# Refining a Nanobody Against a TetR Family Regulator

The target is a TetR family transcriptional regulator from Paenibacillus, and the sequence shown may be only one domain of it.

Target sequence: MDRRVLKTRKAIMEAFVGLLDEKDFEQMTINDIADRANVNRGTIYLHYTDKYDLLDRCIETYLQQLVDSCMIDHYPTPMTAKDALLRTFLYLEEHASIYTTLLTKKGIPAFRSKLMTIMIQGVEEQMDACGVQGGMSKEITIQFLASAAVGLLEWWIMNAMPYSAEDMVDQLIALLELHLSLPALVVQG

Starting design, a nanobody: QVQLVESVGGLVQPGDSLRLSCAASGPTSLIFNVAWFRQVPGKEREFVSHINYEGSTNYADSVEGRFTISRDSAKRTVYLQMNTLAPEDTAAYYCAASNLLPGFVTRPSDFGSWGQGTLVTVSS

In silico complex, binder last:
Amino acid sequence: MDRRVLKTRKAIMEAFVGLLDEKDFEQMTINDIADRANVNRGTIYLHYTDKYDLLDRCIETYLQQLVDSCMIDHYPTPMTAKDALLRTFLYLEEHASIYTTLLTKKGIPAFRSKLMTIMIQGVEEQMDACGVQGGMSKEITIQFLASAAVGLLEWWIMNAMPYSAEDMVDQLIALLELHLSLPALVVQG
Amino acid sequence: QVQLVESVGGLVQPGDSLRLSCAASGPTSLIFNVAWFRQVPGKEREFVSHINYEGSTNYADSVEGRFTISRDSAKRTVYLQMNTLAPEDTAAYYCAASNLLPGFVTRPSDFGSWGQGTLVTVSS
Repeated sequence: MDRRVLKTRKAIMEAFVGLLDEKDFEQMTINDIADRANVNRGTIYLHYTDKYDLLDRCIETYLQQLVDSCMIDHYPTPMTAKDALLRTFLYLEEHASIYTTLLTKKGIPAFRSKLMTIMIQGVEEQMDACGVQGGMSKEITIQFLASAAVGLLEWWIMNAMPYSAEDMVDQLIALLELHLSLPALVVQG
Repeated sequence: QVQLVESVGGLVQPGDSLRLSCAASGPTSLIFNVAWFRQVPGKEREFVSHINYEGSTNYADSVEGRFTISRDSAKRTVYLQMNTLAPEDTAAYYCAASNLLPGFVTRPSDFGSWGQGTLVTVSS
């Protein structure tokens, strides 16, 4: 029943993302979006209050899809940290154009900011589930791990993904294991 | 599914305050929206308050100014501070959680996880 509404929203969203790649958000108009989506201006306003509402919905839509990529809700099989990372990197590899635009385009700093917020929450939940409690500040550890993950994703995407998703995950796991060993290496060296 | 556990409610006098808590646990614990709903027997559940993952809040007109929703991320707990309680606030209070990202959600159908509910009675 709502299939036509979903199709229209998808068309508007795709047009908006395409325009974000082509021009600065501040210079974009509802008419630009309507023309690209092949709908009239009134149709846009049935779904969104203004272009800022559309941007917020766009950001949240693609953040939701990214979060969904690392979660398996359909089957009760336990998911390892490696499995979750691989699903996320494969998803980003498959949808590179959209996420490259959202992460790199001027005028969309909110995407990175919200991604960081979500990453911080995810790292904290993982640490609590694993029971990690060390001599290190929990807050500093969360910030370190979240920043490293987001920074690595940004670097990978900004450089046109110079390594496969599997290679990235293998390297990230190896770096995390080295990090856990770093105090011993520093003492010896 | 996220498991939600509300604090015990209570019987209070008009004008009193009461604080409810909703603690979240479970294997998938990324929660983007938490809301409180209330229900009087024989009526539909009514939206009370909402907080999203960025800390933005929303309130029903009937409680705005009297109720405050807040979050303690370290404890994975959301609180509802209810001040200046009146007999019309008597209801079963439910917390609900959603992992959907829009910033504000107010309909029960927007939430996939629900607490068992806790009774708050304000004597007349």

Residues are numbered sequentially along each chain as shown. No binder described here has been made or tested; the structures and the binding effects alike are computed predictions.

## The CDR3 leucine

The first variant makes one edit, L101F, in CDR3, the third of the nanobody's hypervariable loops. The predicted call is that it reduces binding, so the starting design remains the current lead. Leucine and phenylalanine are both hydrophobic, but phenylalanine is bulkier and carries a flat aromatic ring. The model cannot place either residue on the target with confidence, so the contacts do not explain the result.

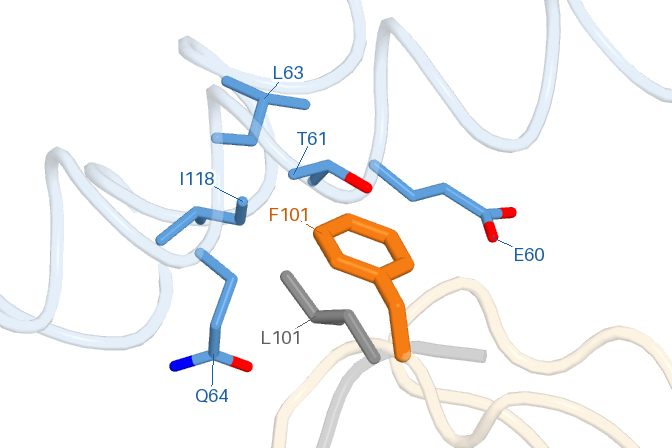
L101F in close-up, with the old side chain in gray, the new one in orange and target residues including E60, L63, Q64 and I118 in blue. Throughout, dashed lines are the polar contacts of just the one model drawn; a bond that most other predictions lack is treated as absent in the text.

The next variant returns to the same position with L101I. Against the current lead, this edit is predicted to leave a poorer binder, and the starting design stays in place. Isoleucine has the same number of carbon atoms as leucine, but its side chain branches closer to the backbone, so the change is one of shape rather than of size or polarity. Again neither residue has a trustworthy position, and the cause stays open.

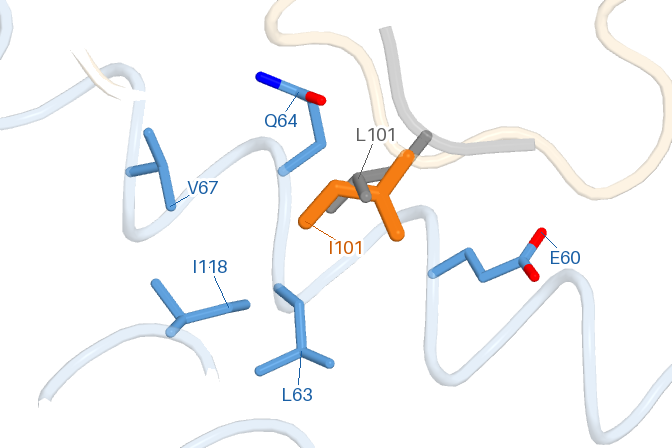
L101I in close-up, with target residues E60, L63, Q64, V67 and I118.

## CDR1 and CDR2 enter

This variant combines F32N in CDR1 + Y53W in CDR2. With both edits in place, binding to the target is predicted to be weaker than for the current lead, and neither is kept. F32N trades a large hydrophobic ring for a small polar amide, while Y53W keeps an aromatic side chain but enlarges it and removes the tyrosine hydroxyl. No confident contacts are available before or after, and the pairing hides which edit does the harm.

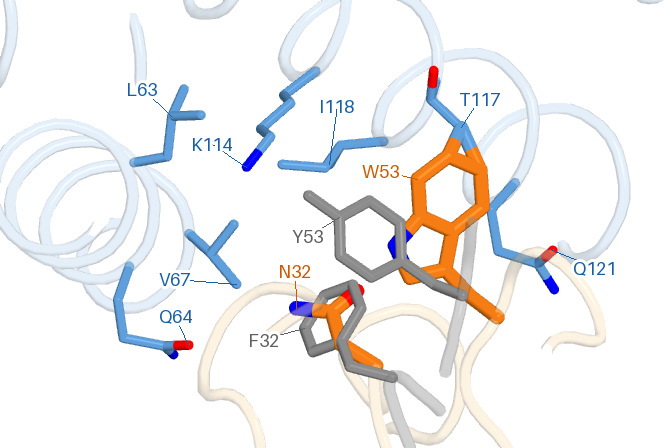
F32N + Y53W in close-up, with target residues including L63, V67, T117, I118 and Q121.

The following variant joins S29M in CDR1 + L101Y in CDR3. The predicted call is reduced binding, so the starting design is still the current lead. S29M replaces a small polar side chain with a long, flexible hydrophobic one; L101Y introduces a ring with a hydroxyl. The model places none of these residues reliably, so the loss can be assigned neither to an edit nor to a contact.

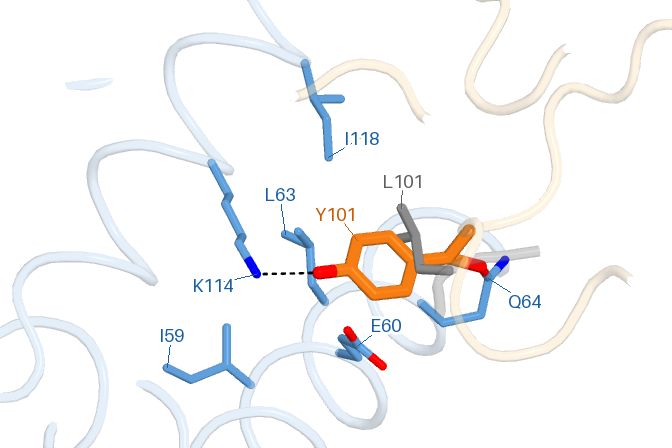
L101Y in close-up, with target residues including E60, L63, Q64, K114 and I118.

## Around the rest of CDR3

The single edit P102S lies next to L101 in CDR3. Against the current lead, it is predicted to leave a better binder, and it is carried forward. P102 has no confident position beforehand, whereas S102 is modelled making slight contact with the target's E60. Serine is small and polar, and it lacks the ring that restricts proline's backbone. A loop freer to settle may be part of the reason, though so light a contact is thin evidence.

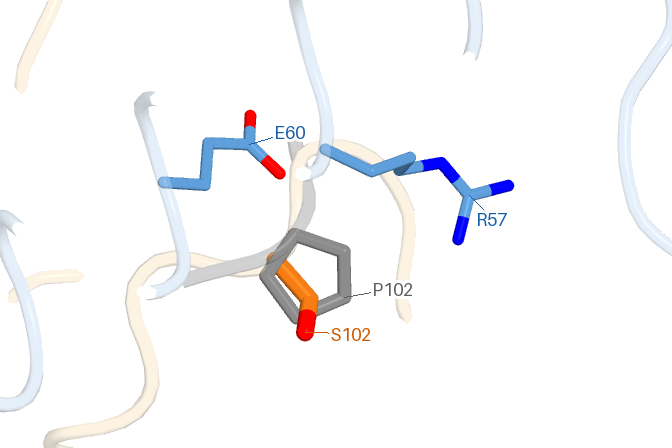
P102S in close-up, with target residues R57 and E60.

Two further CDR3 positions change together in F104N + F111Y. With these edits in place, binding to the target is predicted to be stronger than for the current lead, and both are carried forward. F104N swaps an aromatic ring for a compact polar side chain, while F111Y keeps the ring and adds a hydroxyl. None of the four residues holds a steady contact with the target, so the interface does not explain the gain, and neither edit can claim it.

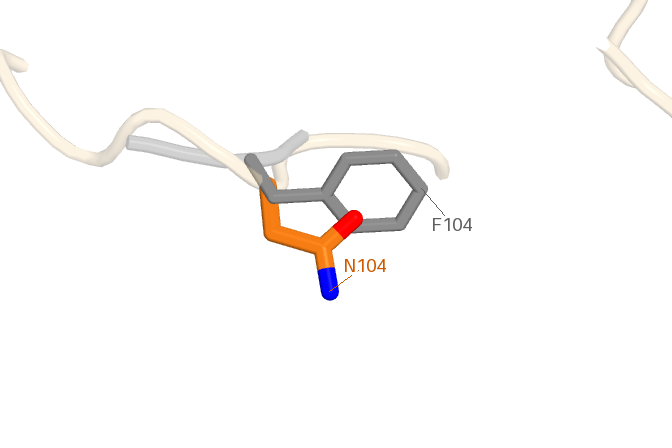
F104N in close-up, where no target residue is close enough to be drawn.

## CDR1 and CDR3 together

The next variant pairs P27N in CDR1 + N104F in CDR3, the second of which restores the starting residue at 104. The predicted call is enhanced binding, and the pair joins the current lead. Residue 27 makes only light contact with the target's E125 before and after. F104, however, now lies against the target's R57, where N104 had no steady partner.

Other contacts rearrange too. The side chain of T28 gains a hydrogen bond to E125 as its backbone loses one, the backbone of I31 gains a hydrogen bond to Q121, and framework residue R76 forms a salt bridge with E125. S29 gives up its contact with Q121 and a backbone hydrogen bond to E125. The new charge pairing may contribute to the gain, but the two edits cannot be separated.

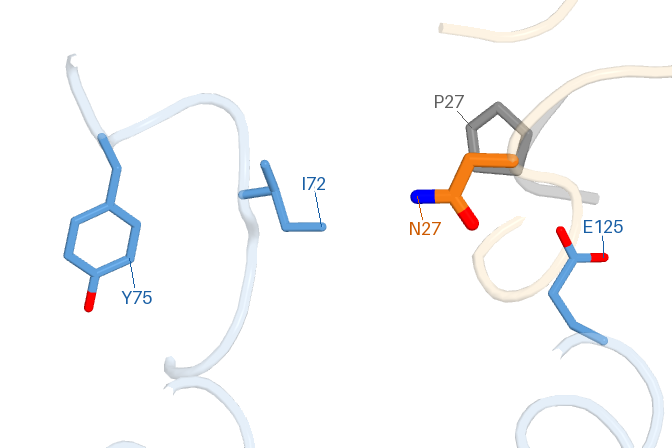
P27N in close-up, with target residues I72, Y75 and E125.

Staying in CDR3, this variant combines N99M + S102R. Against the current lead, the pair is predicted to leave a poorer binder, and it is dropped. The backbone of residue 99 keeps its hydrogen bond to the target's Q64 whether the side chain is asparagine or methionine. At 102, serine and arginine alike only graze E60; arginine has the charge to pair with a glutamate, but no salt bridge appears in the model. The listed contacts are unchanged, so they do not account for the loss.

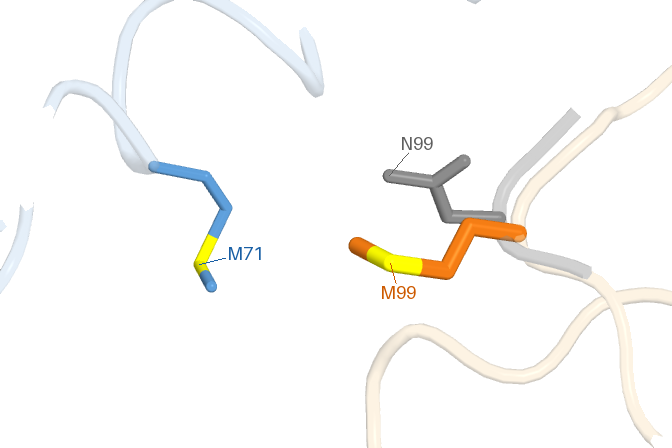
N99M in close-up, with target residue M71.

## The CDR1 phenylalanine and the CDR2 tyrosine

F32T now tests CDR1 position 32 by itself. With this edit in place, binding to the target is predicted to be far weaker than for the current lead, and F32 is kept. In the current lead, F32 rests against V67 and I118, two hydrophobic residues of the target. T32 has no confident position at all. Threonine is smaller and more polar, so it probably cannot fill the space or cover the greasy surface that the phenylalanine ring does.

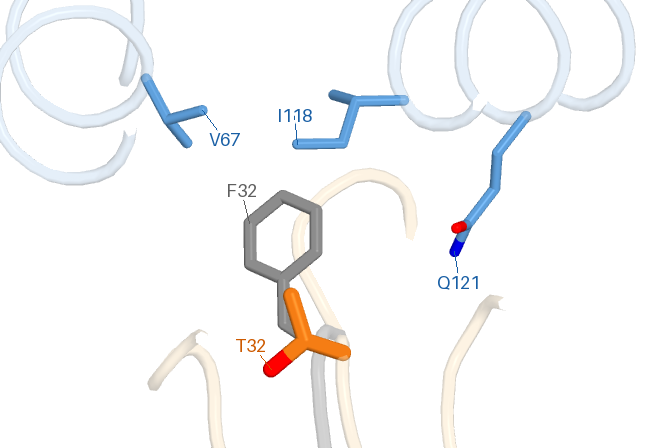
F32T in close-up, with target residues V67, I118 and Q121.

The next variant combines Y53K in CDR2 + N99L in CDR3. The predicted call is greatly reduced binding, and both edits are rejected. Y53 had been lying against the target's T117 and I118, while the backbone of N99 held a hydrogen bond to Q64. After the edits, neither residue can be placed with confidence. Replacing an aromatic ring with a charged, flexible lysine beside I118 is a plausible part of the problem, but N99L changes at the same time.

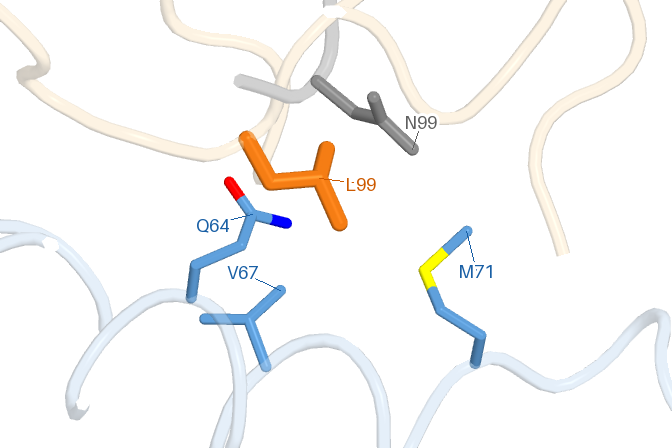
N99L in close-up, with target residues Q64, V67 and M71.

Two CDR1 positions change in S29Y + F32Q. Against the current lead, this pair is predicted to leave a far poorer binder, and it goes no further. S29 had a backbone hydrogen bond to Q121 and lay against E125; F32 covered V67 and I118. Both positions lose their confident placement. Glutamine's polar amide is a poor match for the hydrophobic pair that F32 covered, which may explain some of the loss, while the share due to the much bulkier Y29 is unknown.

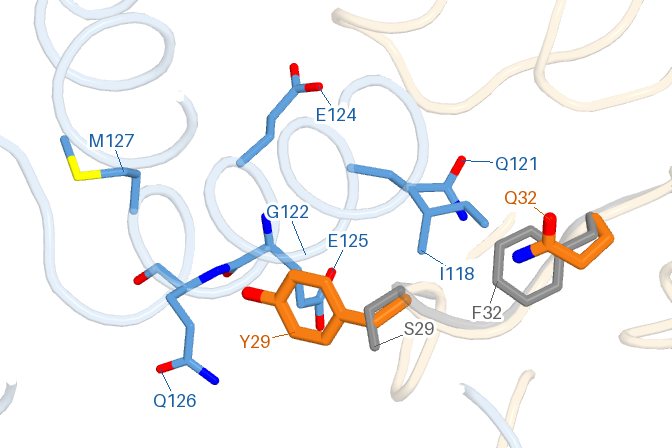
S29Y + F32Q in close-up, with the variant laid onto the earlier design's pose and target residues including I118, Q121, E124 and E125.

This variant joins T28L in CDR1 + Y53Q in CDR2. With both in place, binding to the target is predicted to be far weaker than for the current lead, which stands unchanged. The side chain of T28 had a hydrogen bond to E125; L28 instead lies against E125 and makes a backbone hydrogen bond to Q121. Q53 still touches T117 but no longer reaches I118, and R76 loses its contact with D128. Leucine's side chain cannot hydrogen bond to E125, a likely cost, though Y53Q may matter as much.

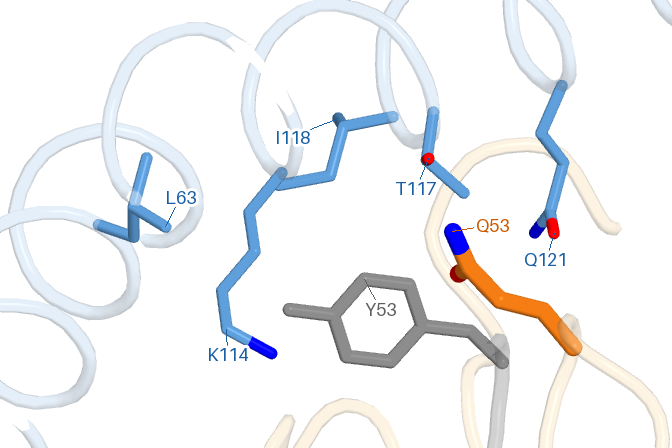
Y53Q in close-up, with target residues L63, K114, T117, I118 and Q121.

## CDR1, CDR2 and CDR3 revisited

I31V in CDR1 + G103N in CDR3 come next. The predicted call is enhanced binding, and both edits enter the current lead. At the edited positions little changes: residue 31 keeps its backbone hydrogen bond to Q121, and residue 103 still only brushes E60. The differences appear nearby, where N27 now lies against E125 and the backbone of T28 gains a hydrogen bond to the same glutamate. Valine is slightly smaller than isoleucine, which may let CDR1 settle a little differently, but G103N could equally be responsible.

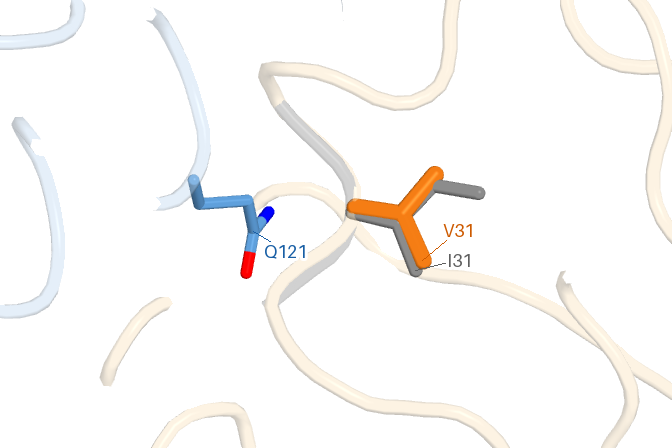
I31V in close-up, with target residue Q121.

The next variant pairs F32L in CDR1 + L100E in CDR3. Against the current lead, it is predicted to leave a far poorer binder, and neither edit is retained. F32 had been touching V67, I118 and Q121; L32 reaches only V67. Residue 100 makes the same slight contact with Q64 as before, while N27 loses E125 and F104 loses R57. Leucine is hydrophobic but smaller than phenylalanine and has no ring, so lost coverage is a reasonable inference, with the effect of the new negative charge at 100 unresolved.

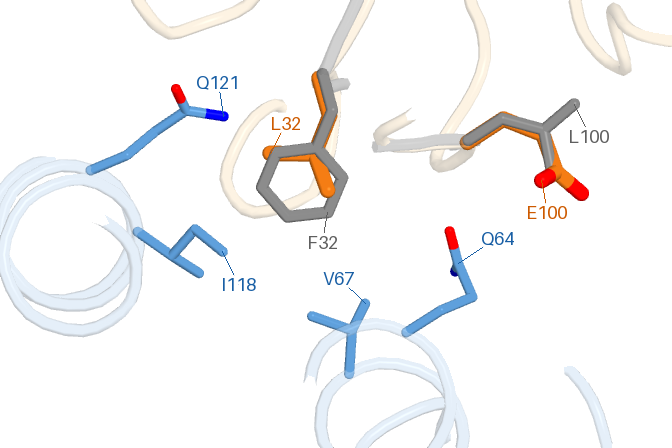
F32L + L100E in close-up, with target residues Q64, V67, I118 and Q121.

Y53R in CDR2 + L101I in CDR3 follow. With these edits in place, binding to the target is predicted to be far weaker than for the current lead, which is left as it was. Y53 had been resting against T117 and I118. L101 had been in contact with L63, Q64 and I118, with a backbone hydrogen bond to Q64 as well. None of these contacts can be placed confidently afterwards. The loss of hydrophobic contact with I118 from two positions at once may be the reason, but the variant does not divide the blame.

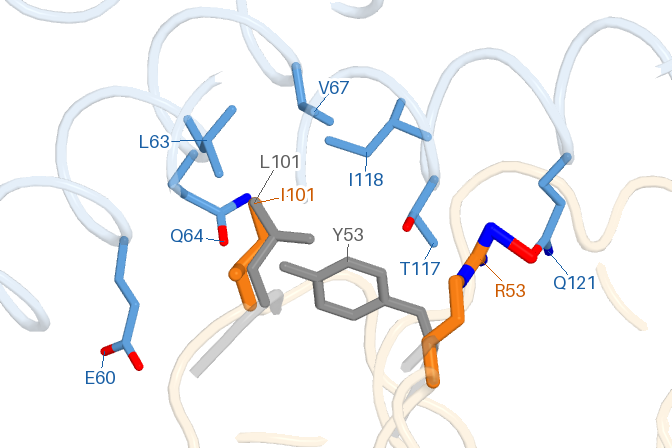
Y53R + L101I in close-up, with target residues including L63, Q64, T117, I118 and Q121.

## The CDR2 glutamate

E54S changes the residue beside Y53. The predicted call is greatly reduced binding, and E54 is kept. In the current lead, E54 lies against the target's K114 and forms a salt bridge with it, negative charge to positive. S54 has no steady contact with the target. Serine is short and uncharged, so the loss of that charge pairing is the likely reason.

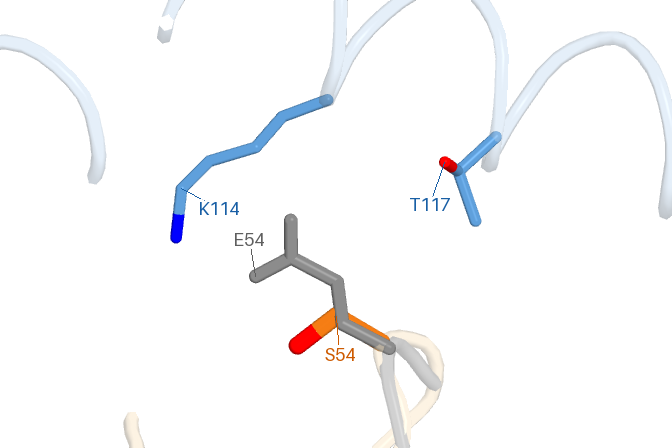
E54S in close-up, with target residues K114 and T117.

E54L makes a different substitution at the same position. Against the current lead, it is predicted to leave a far poorer binder, and it is not adopted. L54 gives up K114 and lies against T117 and I118 instead, while the whole binder shifts its position on the target. Leucine cannot form a salt bridge, and its new hydrophobic contacts apparently do not make up for that, although the shift clouds a direct comparison.

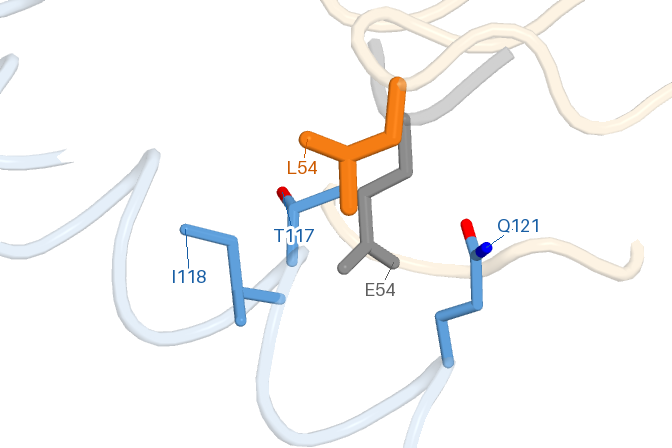
E54L in close-up, with the old binder laid onto the new pose and target residues T117, I118 and Q121.

## The complete interface

The current lead at this point is the overall best. It differs from the starting design by P27N + I31V + P102S + G103N + F111Y, with F104 back to its original identity. It is predicted to bind far better than the starting design, and its modelled interface is confident.

Final design: QVQLVESVGGLVQPGDSLRLSCAASGNTSLVFNVAWFRQVPGKEREFVSHINYEGSTNYADSVEGRFTISRDSAKRTVYLQMNTLAPEDTAAYYCAASNLLSNFVTRPSDYGSWGQGTLVTVSS

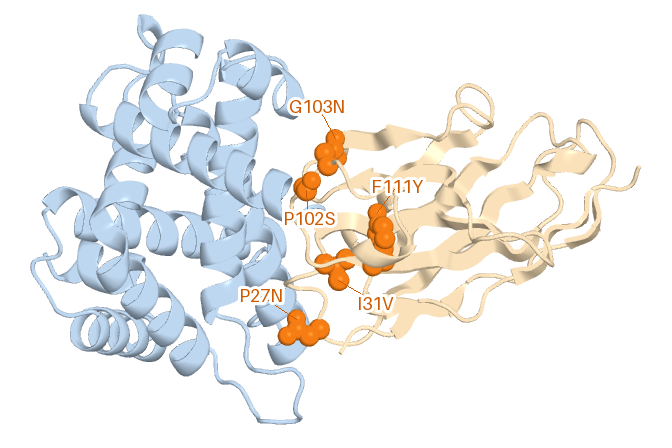
The whole final complex, with the target in pale blue, the binder in pale orange and the side chains that differ from the start shown as orange spheres.

## What this target wants from a binder

The predictions favor a hydrophobic center with charged and polar contacts around it. At binder position 32 they favor phenylalanine, which covers V67 and I118 on the target. Threonine alone is costly there, and asparagine, glutamine and leucine all appear in losing pairs. Position 101 favors leucine, set against L63, Q64 and I118: phenylalanine and isoleucine each do worse alone, though those comparisons lacked confident structures. Tyrosine at 53 lies against T117 and I118. Tryptophan, lysine, glutamine and arginine all fare worse there, but always alongside another edit, so keeping tyrosine is sensible rather than proven.

Position 54 calls for a negative charge facing K114. Serine and leucine each fail alone by a large margin, so neither small size nor hydrophobicity appears to substitute for it. Across the interface the charges reverse: the target's E125 and D128 suit the positive R76, which was never edited.

CDR1 residues 28, 29 and 31 hydrogen bond to Q121 or E125 largely through their backbones, so the loop's shape probably matters as well as its side chains. Bulky replacements at 29 and leucine at 28 are best avoided, with the caution that each was tried only in a pair. In CDR3, serine at 102 is favored over proline, and F104 lies against R57, although asparagine at 104 also appeared in an improving pair. The gains that came with N27, V31, N103 and Y111 belong to combinations, and their separate worth remains unknown.